User: The target is an anti-anti-sigma factor from Amycolatopsis, possibly one domain of it. The site sets a mixed problem: a greasy helical patch of phenylalanine, leucine and alanine, ringed by acids and arginines. A binder has to bury the first and answer the charges of the second. The starting binder is an antibody Fv.
Target sequence: MSTPFTTSLGEAPDGGRVLTLTGEIDLTNVEELRTALDLATRDVRPVTVDLTRVEYLDSSGLTSLFAYTDDHELRIVASSLLARVLNVSGLTQVADVTIVD
Starting heavy and light chains: VH: DVQLQESGPSLVKPSQTLSLTCSVTGDTNIFKKRSWIRKFPGNRLEYMGYVIGFDYTYYNPSLKSRISITRDTSKNQYYLDLNSVTTEDTATYYCANGPSAYWGQGTLVTVSA VL: DIVLTQSPATLSVTPGNSVSLSCRASQSVYYRLHWYQQKSHESPRLLIKFLSELISGIPSRFSGSGSGTDFTLSINSVETEDFGMYFCQQHDYFTRTFGGGTKLEIK

This is the structural model for those sequences.
């Protein structure tokens, strides 16, 4: 039984690619996240990962985001709910992270 | 300049654990990927995995039941443990940093009875 | 799994001439294709990342091109220091693989 979350791939008005994640990310659903990240990043970079609707993100989710940090492949947008976990993990040092309130 | 140096045994018996150390100088940033790659006889290269940050890891699926990559940030070192080795694990082992732009000199490990 | 097939296995060239080394992927790897050089008695080094982005310090006689499944490393006017092994490499989250290599040698 996996924790439900949803992914959506879209475009920003400027044509940039956006992967939107909704819900909670943990070990039970992280393979779905990894598949979504691979699909989003396979043919363009950078990609914006929108975490503003993510309520929980554990170490497996963080590991998946770290896999795509080379050469700033990811830009990350998150709510203040996740700000501390993203900062403490060090993801803010290897990706462009923007916190929105 | 970033420098990486592998160290550990050059001979390991079958069924034992191969344990190697990579010492990193010139870069203490733990948010760079710390990788292990090996080169088999015949020039085939295999990416083994990495550690980044506070022990976030990725392992090649072909090895994930046998491999562990860990680190000691106070020593600026990271480690490879490969369990239950066979003669097919004989290879030159490299550690590498970042997007695999900086490699150590490599260390030959032979698995033989 | 993705397989990278490099050809030719060995390429003999007289210094001053230009060469092209081929890497073919069993399925599309899009832009995530990189090239490494390994000279005798040296560790591999990254030459080109993401198809065509030349690594700082690598001579401009090296260039990369291709798309999808077919990729080429070009060396314009080969110099004696260029002899050695050349590997292509691809990655995604679930796989990272190298090709079997091309040996570039003096004719």
């Amino acid at each position: 039984m996996s924790t439900p979350f949803t992914t959506s791939l879209g475009e920003a008005p400027d044509g940039g690619r956006v992967l939107t994640l909704t819900g909670e990310i943990d070990l039970t659903n992280v393979e779905e996240l990894r598949t979504a990240l691979d699909l989003a990043t396979r043919d363009v970079r950078p990609v914006t990962v929108d975490l503003t609707r993510v309520e929980y993100l554990d170490s497996s989710g963080l590991t998946s985001l770290f896999a795509y940090t080379d050469d700033h492949e990811l830009r990350i947008v998150a709510s203040s709910l996740l700000a501390r976990v993203l900062n403490v993990s060090g993801l803010t040092q290897v990706a462009d992270v923007t916190i929105v309130d | 300049d970033v420098q990486l140096q592998e160290s550990g045994p050059s001979l390991v018996k079958p069924s034992q654990t191969l344990s190697l150390t990579c010492s990193v100088t010139g870069d203490t940033n733990i948010f760079k990927k710390r990788s292990w790659i090996r080169k088999f006889p015949g020039n085939r290269l295999e990416y083994m995995g990495y550690v980044i940050g506070f022990d976030y890891t990725y392992y090649n699926p072909s090895l994930k039941s046998r491999i562990s990559i860990t680190r000691d940030t106070s020593k600026n070192q990271y480690y490879l443990d490969l369990n239950s080795v066979t003669t097919e694990d004989t290879a030159t082992y490299y550690c590498a940093n970042g997007p695999s732009a900086y490699w150590g000199q490599g260390t030959l490990v032979t698995v033989s009875a | 799994d993705i397989v990278l097939t490099q050809s030719p296995a060995t390429l003999s060239v007289t210094p001053g001439n230009s060469v092209s080394l081929s890497c073919r992927a069993s399925q599309s790897v899009y832009y995530r294709l990189h090239w490494y050089q390994q000279k005798s008695h040296e560790s591999p080094r990254l030459l080109i990342k993401f198809l065509s982005e030349l690594i700082s310090g690598i001579p401009s006689r090296f260039s990369g091109s291709g798309s999808g499944t077919d990729f080429t490393l070009s060396i314009n006017s080969v110099e004696t220091e260029d002899f050695g092994m050349y590997f292509c490499q691809q990655h995604d989250y679930f796989t990272r693989t190298f090709g079997g290599g091309t040996k570039l040698e003096i004719k």
How should the answers be read?

Model: As computation throughout: the structures and the binding effects here are model predictions, not experimental findings. Residues are numbered straight along each chain, not by an antibody scheme. Each candidate is compared with the reference, the best design so far.

User: Start with light Tyr31, in CDR-L1. Does predicted binding survive the swap Tyr31 to Glu intact?

Model: Yes, and it is predicted to improve, so this candidate becomes the reference. Tyr31's side chain hydrogen-bonds to the backbone of target Thr41 and Val44 and lies against Arg42, Asp43, Val44 and Arg45. Glu31 keeps less: a backbone-to-backbone hydrogen bond with Arg42 and contact with Asp43, whose like charge is close by. The contacts don't explain the gain.

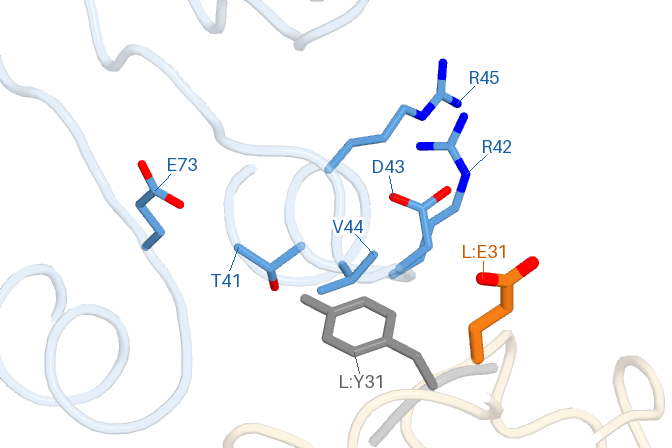
Light Tyr31 to Glu, old side chain gray, new one orange, with target Thr41, Arg42, Asp43, Val44, Arg45 and Glu73 in blue. Here and below, any dashes link polar atoms that lie close in one sampled model; the discussion ignores those that don't recur across predictions.

User: Next, two light-chain swaps together: Tyr30 to Asn in CDR-L1 and Arg96 to Asn in CDR-L3. How does the pair fare against the reference?

Model: Far worse, by prediction; the reference stays. Tyr30 rests on target Arg42, and Arg96 forms a salt bridge with target Asp71. With both changed, the model finds no placement it trusts, so the new contacts can't be read. Asparagine offers neither an aromatic ring nor a charge, which may be the trouble, but the pair doesn't show which loss matters.

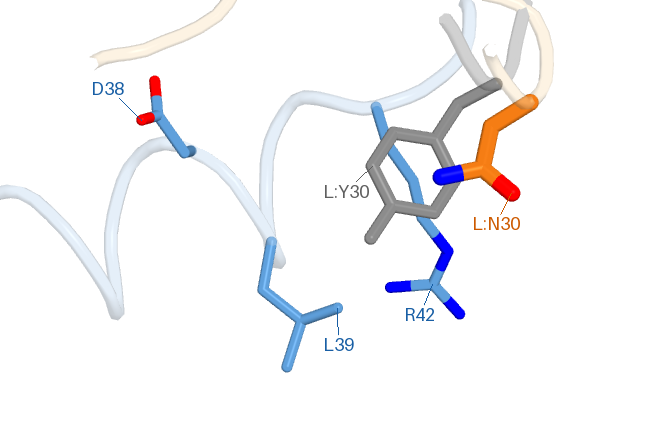
Light Tyr30 to Asn, with target Asp38, Leu39 and Arg42.

User: Back to light position 31. I was wondering whether Glu31 to Asn makes this a weaker binder.

Model: Yes, a far weaker one is predicted, and the reference keeps Glu31. Again the model reaches no reliable pose, so what Asn31 would touch is unknown. Asparagine is close to glutamate in size but neutral, so the lost negative charge is a plausible cause, even with target Asp43 nearby.

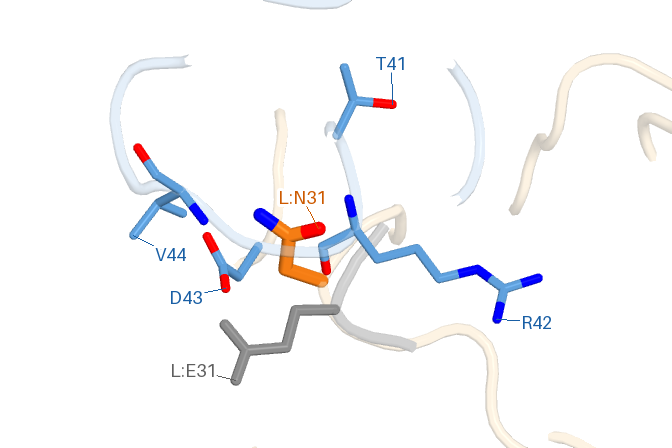
Light Glu31 to Asn, with target Thr41, Arg42, Asp43 and Val44.

User: Does light Arg96 to Ala, in CDR-L3, enhance predicted binding?

Model: No, binding is predicted to be about unaltered, and the reference keeps Arg96. The salt bridge with target Asp71 disappears, and Ala96 makes no steady contact. Elsewhere, heavy Ile52 gains Thr63 and Ala67, while heavy Phe31 loses Gly90 and heavy Phe54 loses Ser89. The salt bridge probably contributes little overall. That casts some suspicion on Tyr30 in the earlier pair, though Asn96 is never tested alone.

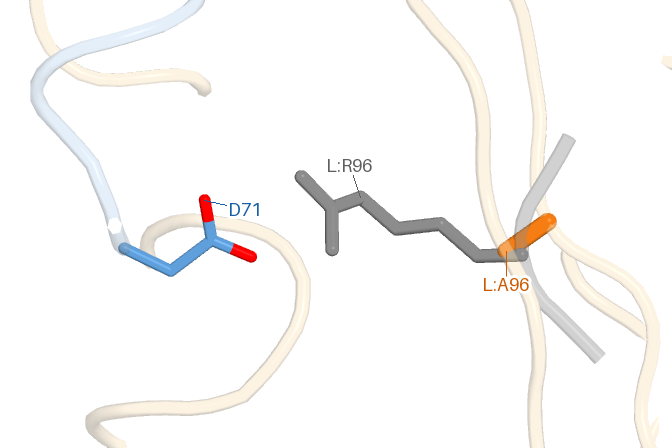
Light Arg96 to Ala, with target Asp71.

User: Now two heavy-chain swaps in CDR-H2: Tyr50 to Trp and Tyr56 to Phe. How does this candidate compare with the reference in predicted affinity?

Model: It outperforms the reference and replaces it. Tyr50 has no steady contact, and Trp50 only grazes target Thr63 and Ala67. The larger change is at 56: Tyr56 rests on Thr63, whereas Phe56 lies against Ser59, Leu62 and Phe66. Losing a polar hydroxyl plausibly suits that greasy surface, but the two swaps arrive together and the credit can't be divided.

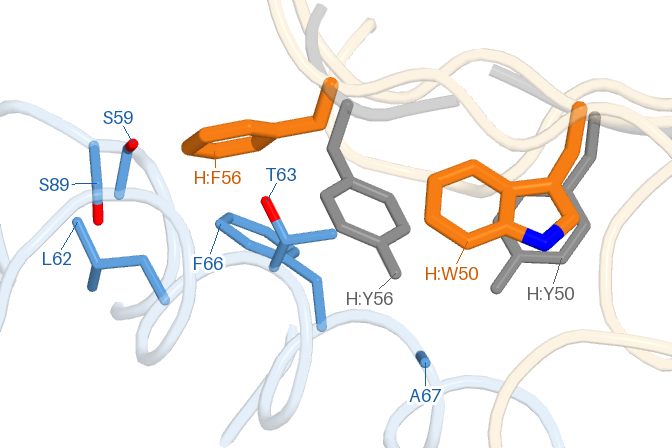
Heavy Tyr50 to Trp and Tyr56 to Phe, the old binder laid onto the new pose, with target Ser59, Leu62, Thr63, Phe66, Ala67 and Ser89.

User: Does light Arg32 to Pro, in CDR-L1, leave predicted binding unchanged?

Model: No, it goes down, and the reference stays. Arg32 forms a salt bridge with target Asp38 and hydrogen-bonds to Thr41 and to the backbone of both residues. Pro32 makes no steady contact. The whole pose shifts: heavy Lys33 gains salt bridges with Asp70 and Asp71, but heavy Phe56 loses Phe66. Proline can't supply the lost positive charge, which probably accounts for much of the drop.

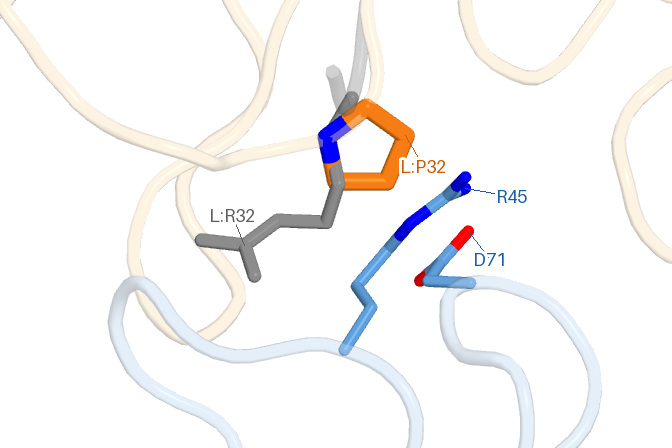
Light Arg32 to Pro, the old binder laid onto the new pose, with target Arg45 and Asp71.

User: Two heavy-chain swaps next: Lys33 to Tyr in CDR-H1 and Ile52 to Trp in CDR-H2. Does predicted binding survive them intact?

Model: No, it weakens greatly, and the reference stays. Lys33 hydrogen-bonds to the backbone of target Ala67 and lies along Asp70; Ile52 sits on Phe66. The double candidate has no trustworthy pose. Two bulky rings may crowd this spot, but the pair alone can't say which one does the harm.

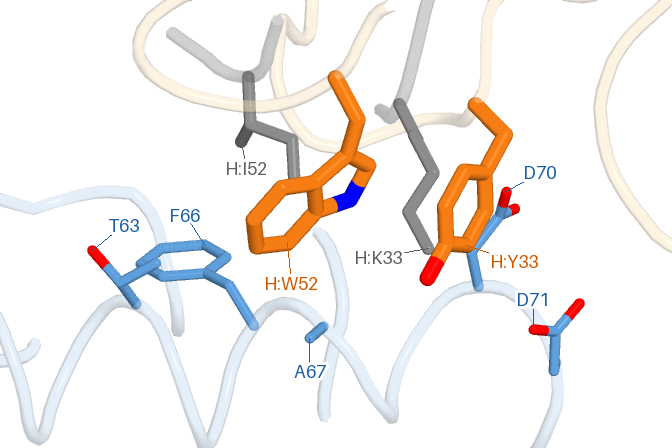
Heavy Lys33 to Tyr and Ile52 to Trp, with target Thr63, Phe66, Ala67, Asp70 and Asp71.

User: And light Arg32 to Gly? How does it fare against the reference, in brief?

Model: Worse, by prediction, so Arg32 stays. Gly32 keeps only a backbone-to-backbone hydrogen bond with target Arg42; the salt bridge with Asp38 and the side-chain hydrogen bonds are gone. Like proline, glycine has no charge to offer Asp38, so the two results point the same way.

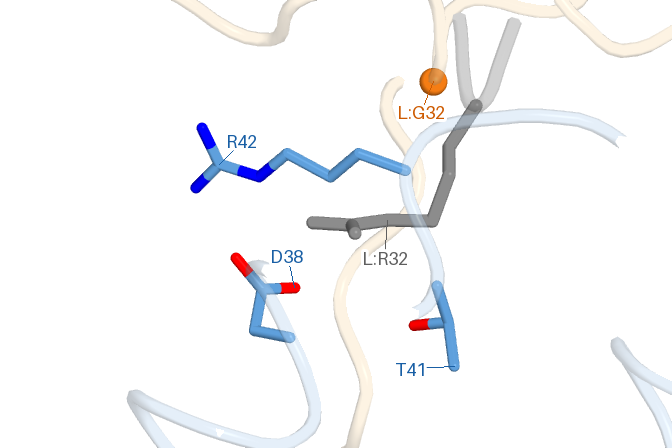
Light Arg32 to Gly, with target Asp38, Thr41 and Arg42.

User: Does heavy Lys32 to Arg, in CDR-H1, make this a weaker binder?

Model: Not weaker, just about equivalent by prediction; the reference keeps Lys32. The lysine only grazes target Val94, and the arginine grazes Val94 and Asp70. The charge is the same and neither side chain is firmly engaged, which fits the flat result.

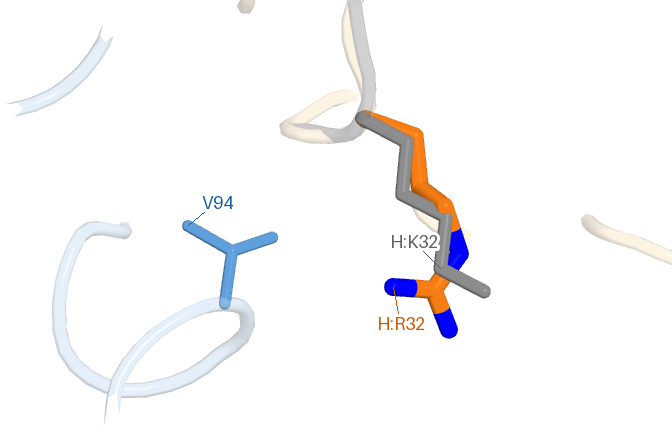
Heavy Lys32 to Arg, with target Val94.

User: Does heavy Lys33 to Tyr, this time alone, enhance predicted binding?

Model: No, it reduces it, and Lys33 stays. Tyr33 still hydrogen-bonds to the backbone of target Ala67 and touches Ala67 and Asp70, so contact is not what it lacks. It lacks the positive charge, a likely handicap beside Asp70 and Asp71. This swap is therefore harmful on its own, though the pair with Trp52 fares worse still.

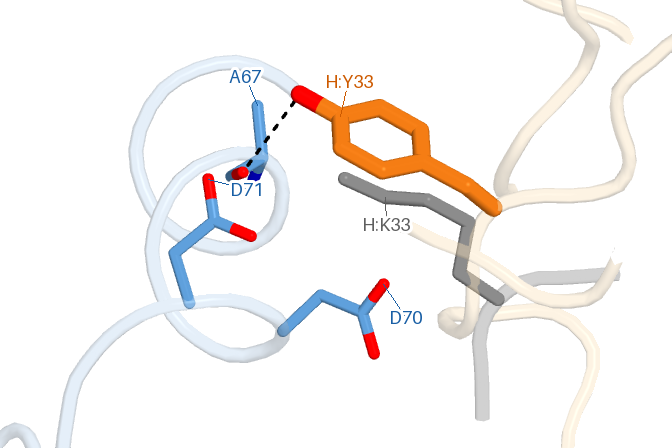
Heavy Lys33 to Tyr, with target Ala67, Asp70 and Asp71.

User: How does heavy Ile52 to Ala, in CDR-H2, compare with the reference in predicted affinity?

Model: It outperforms the reference by a large margin and takes its place. Both side chains rest on target Phe66, but the neighbors rearrange: Trp50 now reaches Phe66, Phe54 reaches Val88, and Lys33 gains a salt bridge with Asp71. Phe31 pays, losing Phe66, Ser89 and Gly90. The smaller alanine probably makes room for the side chains around it.

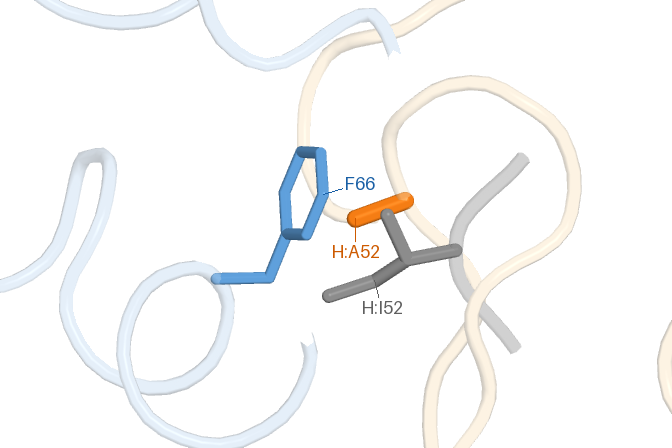
Heavy Ile52 to Ala, with target Phe66.

User: Does heavy Gly98 to Lys, in CDR-H3, leave predicted binding unchanged?

Model: No, it goes down, and Gly98 stays. The glycine grazes target Asp70 and Asp71. Lys98 lies against Asp70 without forming a salt bridge, and light Tyr93 loses Leu37. Opposite charge alone evidently isn't enough here; the added bulk may be part of the cost.

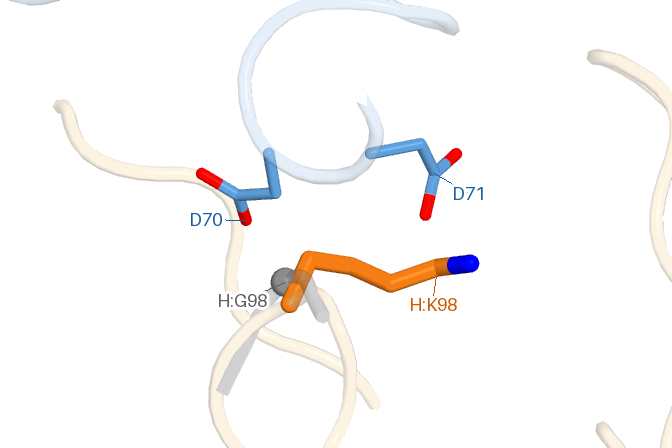
Heavy Gly98 to Lys, with target Asp70 and Asp71.

User: Two light-chain swaps together: Phe50 to Ile in CDR-L2 and Asp92 to Trp in CDR-L3. Does predicted binding survive intact?

Model: Yes, roughly intact, with no gain to carry forward. Ile50 keeps target Asp43 and Val44 but loses His72. Trp92 rests on Asp38, which Asp92 only grazes, while Tyr93 loses Leu37 and Tyr68. Gains and losses may simply offset, and the pair could hide opposite effects.

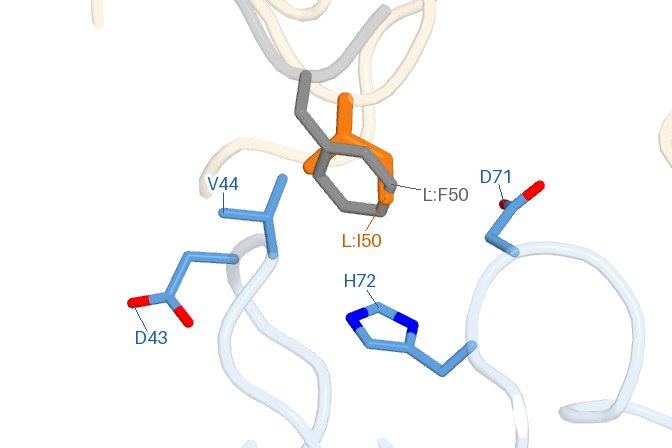
Light Phe50 to Ile, with target Asp43, Val44, Asp71 and His72.

User: Now heavy Gly53 to Ala in CDR-H2, with light Glu31 to Ser in CDR-L1. How does the pair fare against the reference?

Model: It fares worse by prediction, and the reference stays. Ser31 keeps the backbone hydrogen bond with target Arg42 and the contact with Asp43, but not the negative charge. Ala53 settles on Phe66, while its neighbor Phe54 loses Val88 and its contacts with Ser89, including a backbone hydrogen bond. The extra methyl group may displace Phe54, but the swap at 31 could also contribute.

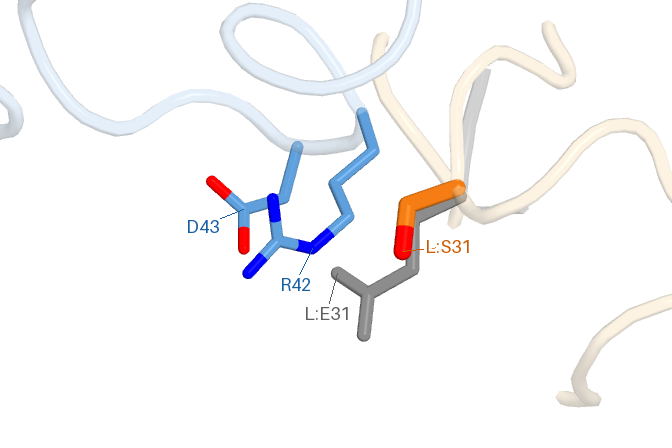
Light Glu31 to Ser, with target Arg42 and Asp43.

User: One more pair: heavy Phe56 to Asn in CDR-H2 and light Asp92 to Ser in CDR-L3. Is this a weaker binder?

Model: Yes, a weaker one is predicted, and the reference stands. Phe56 covers target Ser59, Leu62, Thr63, Phe66 and Ser89. Asn56 gains a hydrogen bond to Thr63 but keeps contact only with Thr63 and Phe66. Ser92, like Asp92, merely grazes Asp38. A polar side chain is probably a poor trade on this greasy patch, though the pair leaves some doubt.

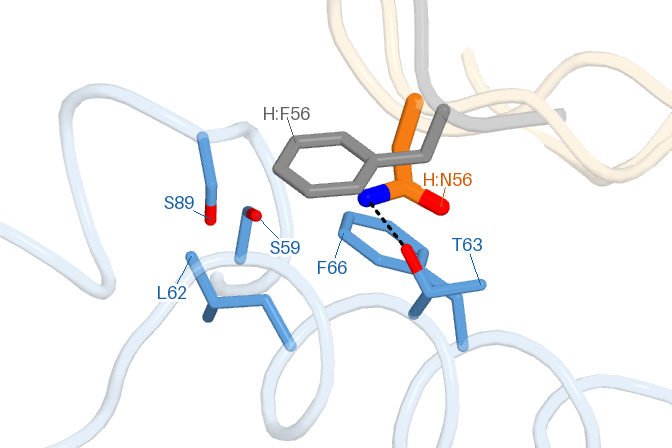
Heavy Phe56 to Asn, with target Ser59, Leu62, Thr63, Phe66 and Ser89.

User: Which design is the overall best, then?

Model: The candidate that brought in heavy Ala52. It differs from the start by light Glu31 and heavy Trp50, Ala52 and Phe56, and is predicted to bind far better than the start.
Final heavy and light chains: VH: DVQLQESGPSLVKPSQTLSLTCSVTGDTNIFKKRSWIRKFPGNRLEYMGWVAGFDFTYYNPSLKSRISITRDTSKNQYYLDLNSVTTEDTATYYCANGPSAYWGQGTLVTVSA VL: DIVLTQSPATLSVTPGNSVSLSCRASQSVYERLHWYQQKSHESPRLLIKFLSELISGIPSRFSGSGSGTDFTLSINSVETEDFGMYFCQQHDYFTRTFGGGTKLEIK

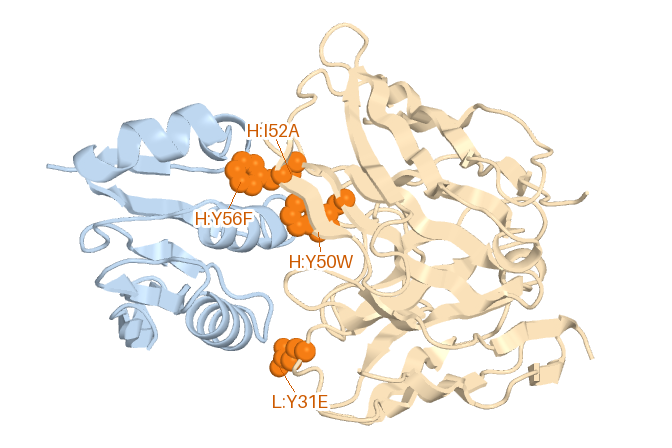
The whole final complex, target pale blue and binder pale orange, with the side chains that differ from the start as orange spheres.

User: So what does this target want from a binder?

Model: The predictions favor greasy contact in the middle and well-placed charge around it. On the heavy chain, an aromatic, nonpolar side chain at 56 suits the patch around target Leu62 and Phe66, although every swap there came with another. Position 52 wants to be small, so that Trp50 and Phe54 can reach the surface. Position 33 wants lysine, facing Asp70 and Asp71.

On the light chain, Arg32 is the clearest need: it answers Asp38, and both uncharged replacements lose. Position 31 favors glutamate over tyrosine and, by far, over asparagine, for reasons the contacts leave open. Tyr30 is best kept, on weaker evidence.

Avoid bulk at heavy Gly98 and, more tentatively, at Gly53. Heavy Lys32 to Arg and light Arg96 to Ala change little, so those positions look more forgiving. The broader lesson is that adding a contact or a charge doesn't by itself help; what it does to its neighbors counts too.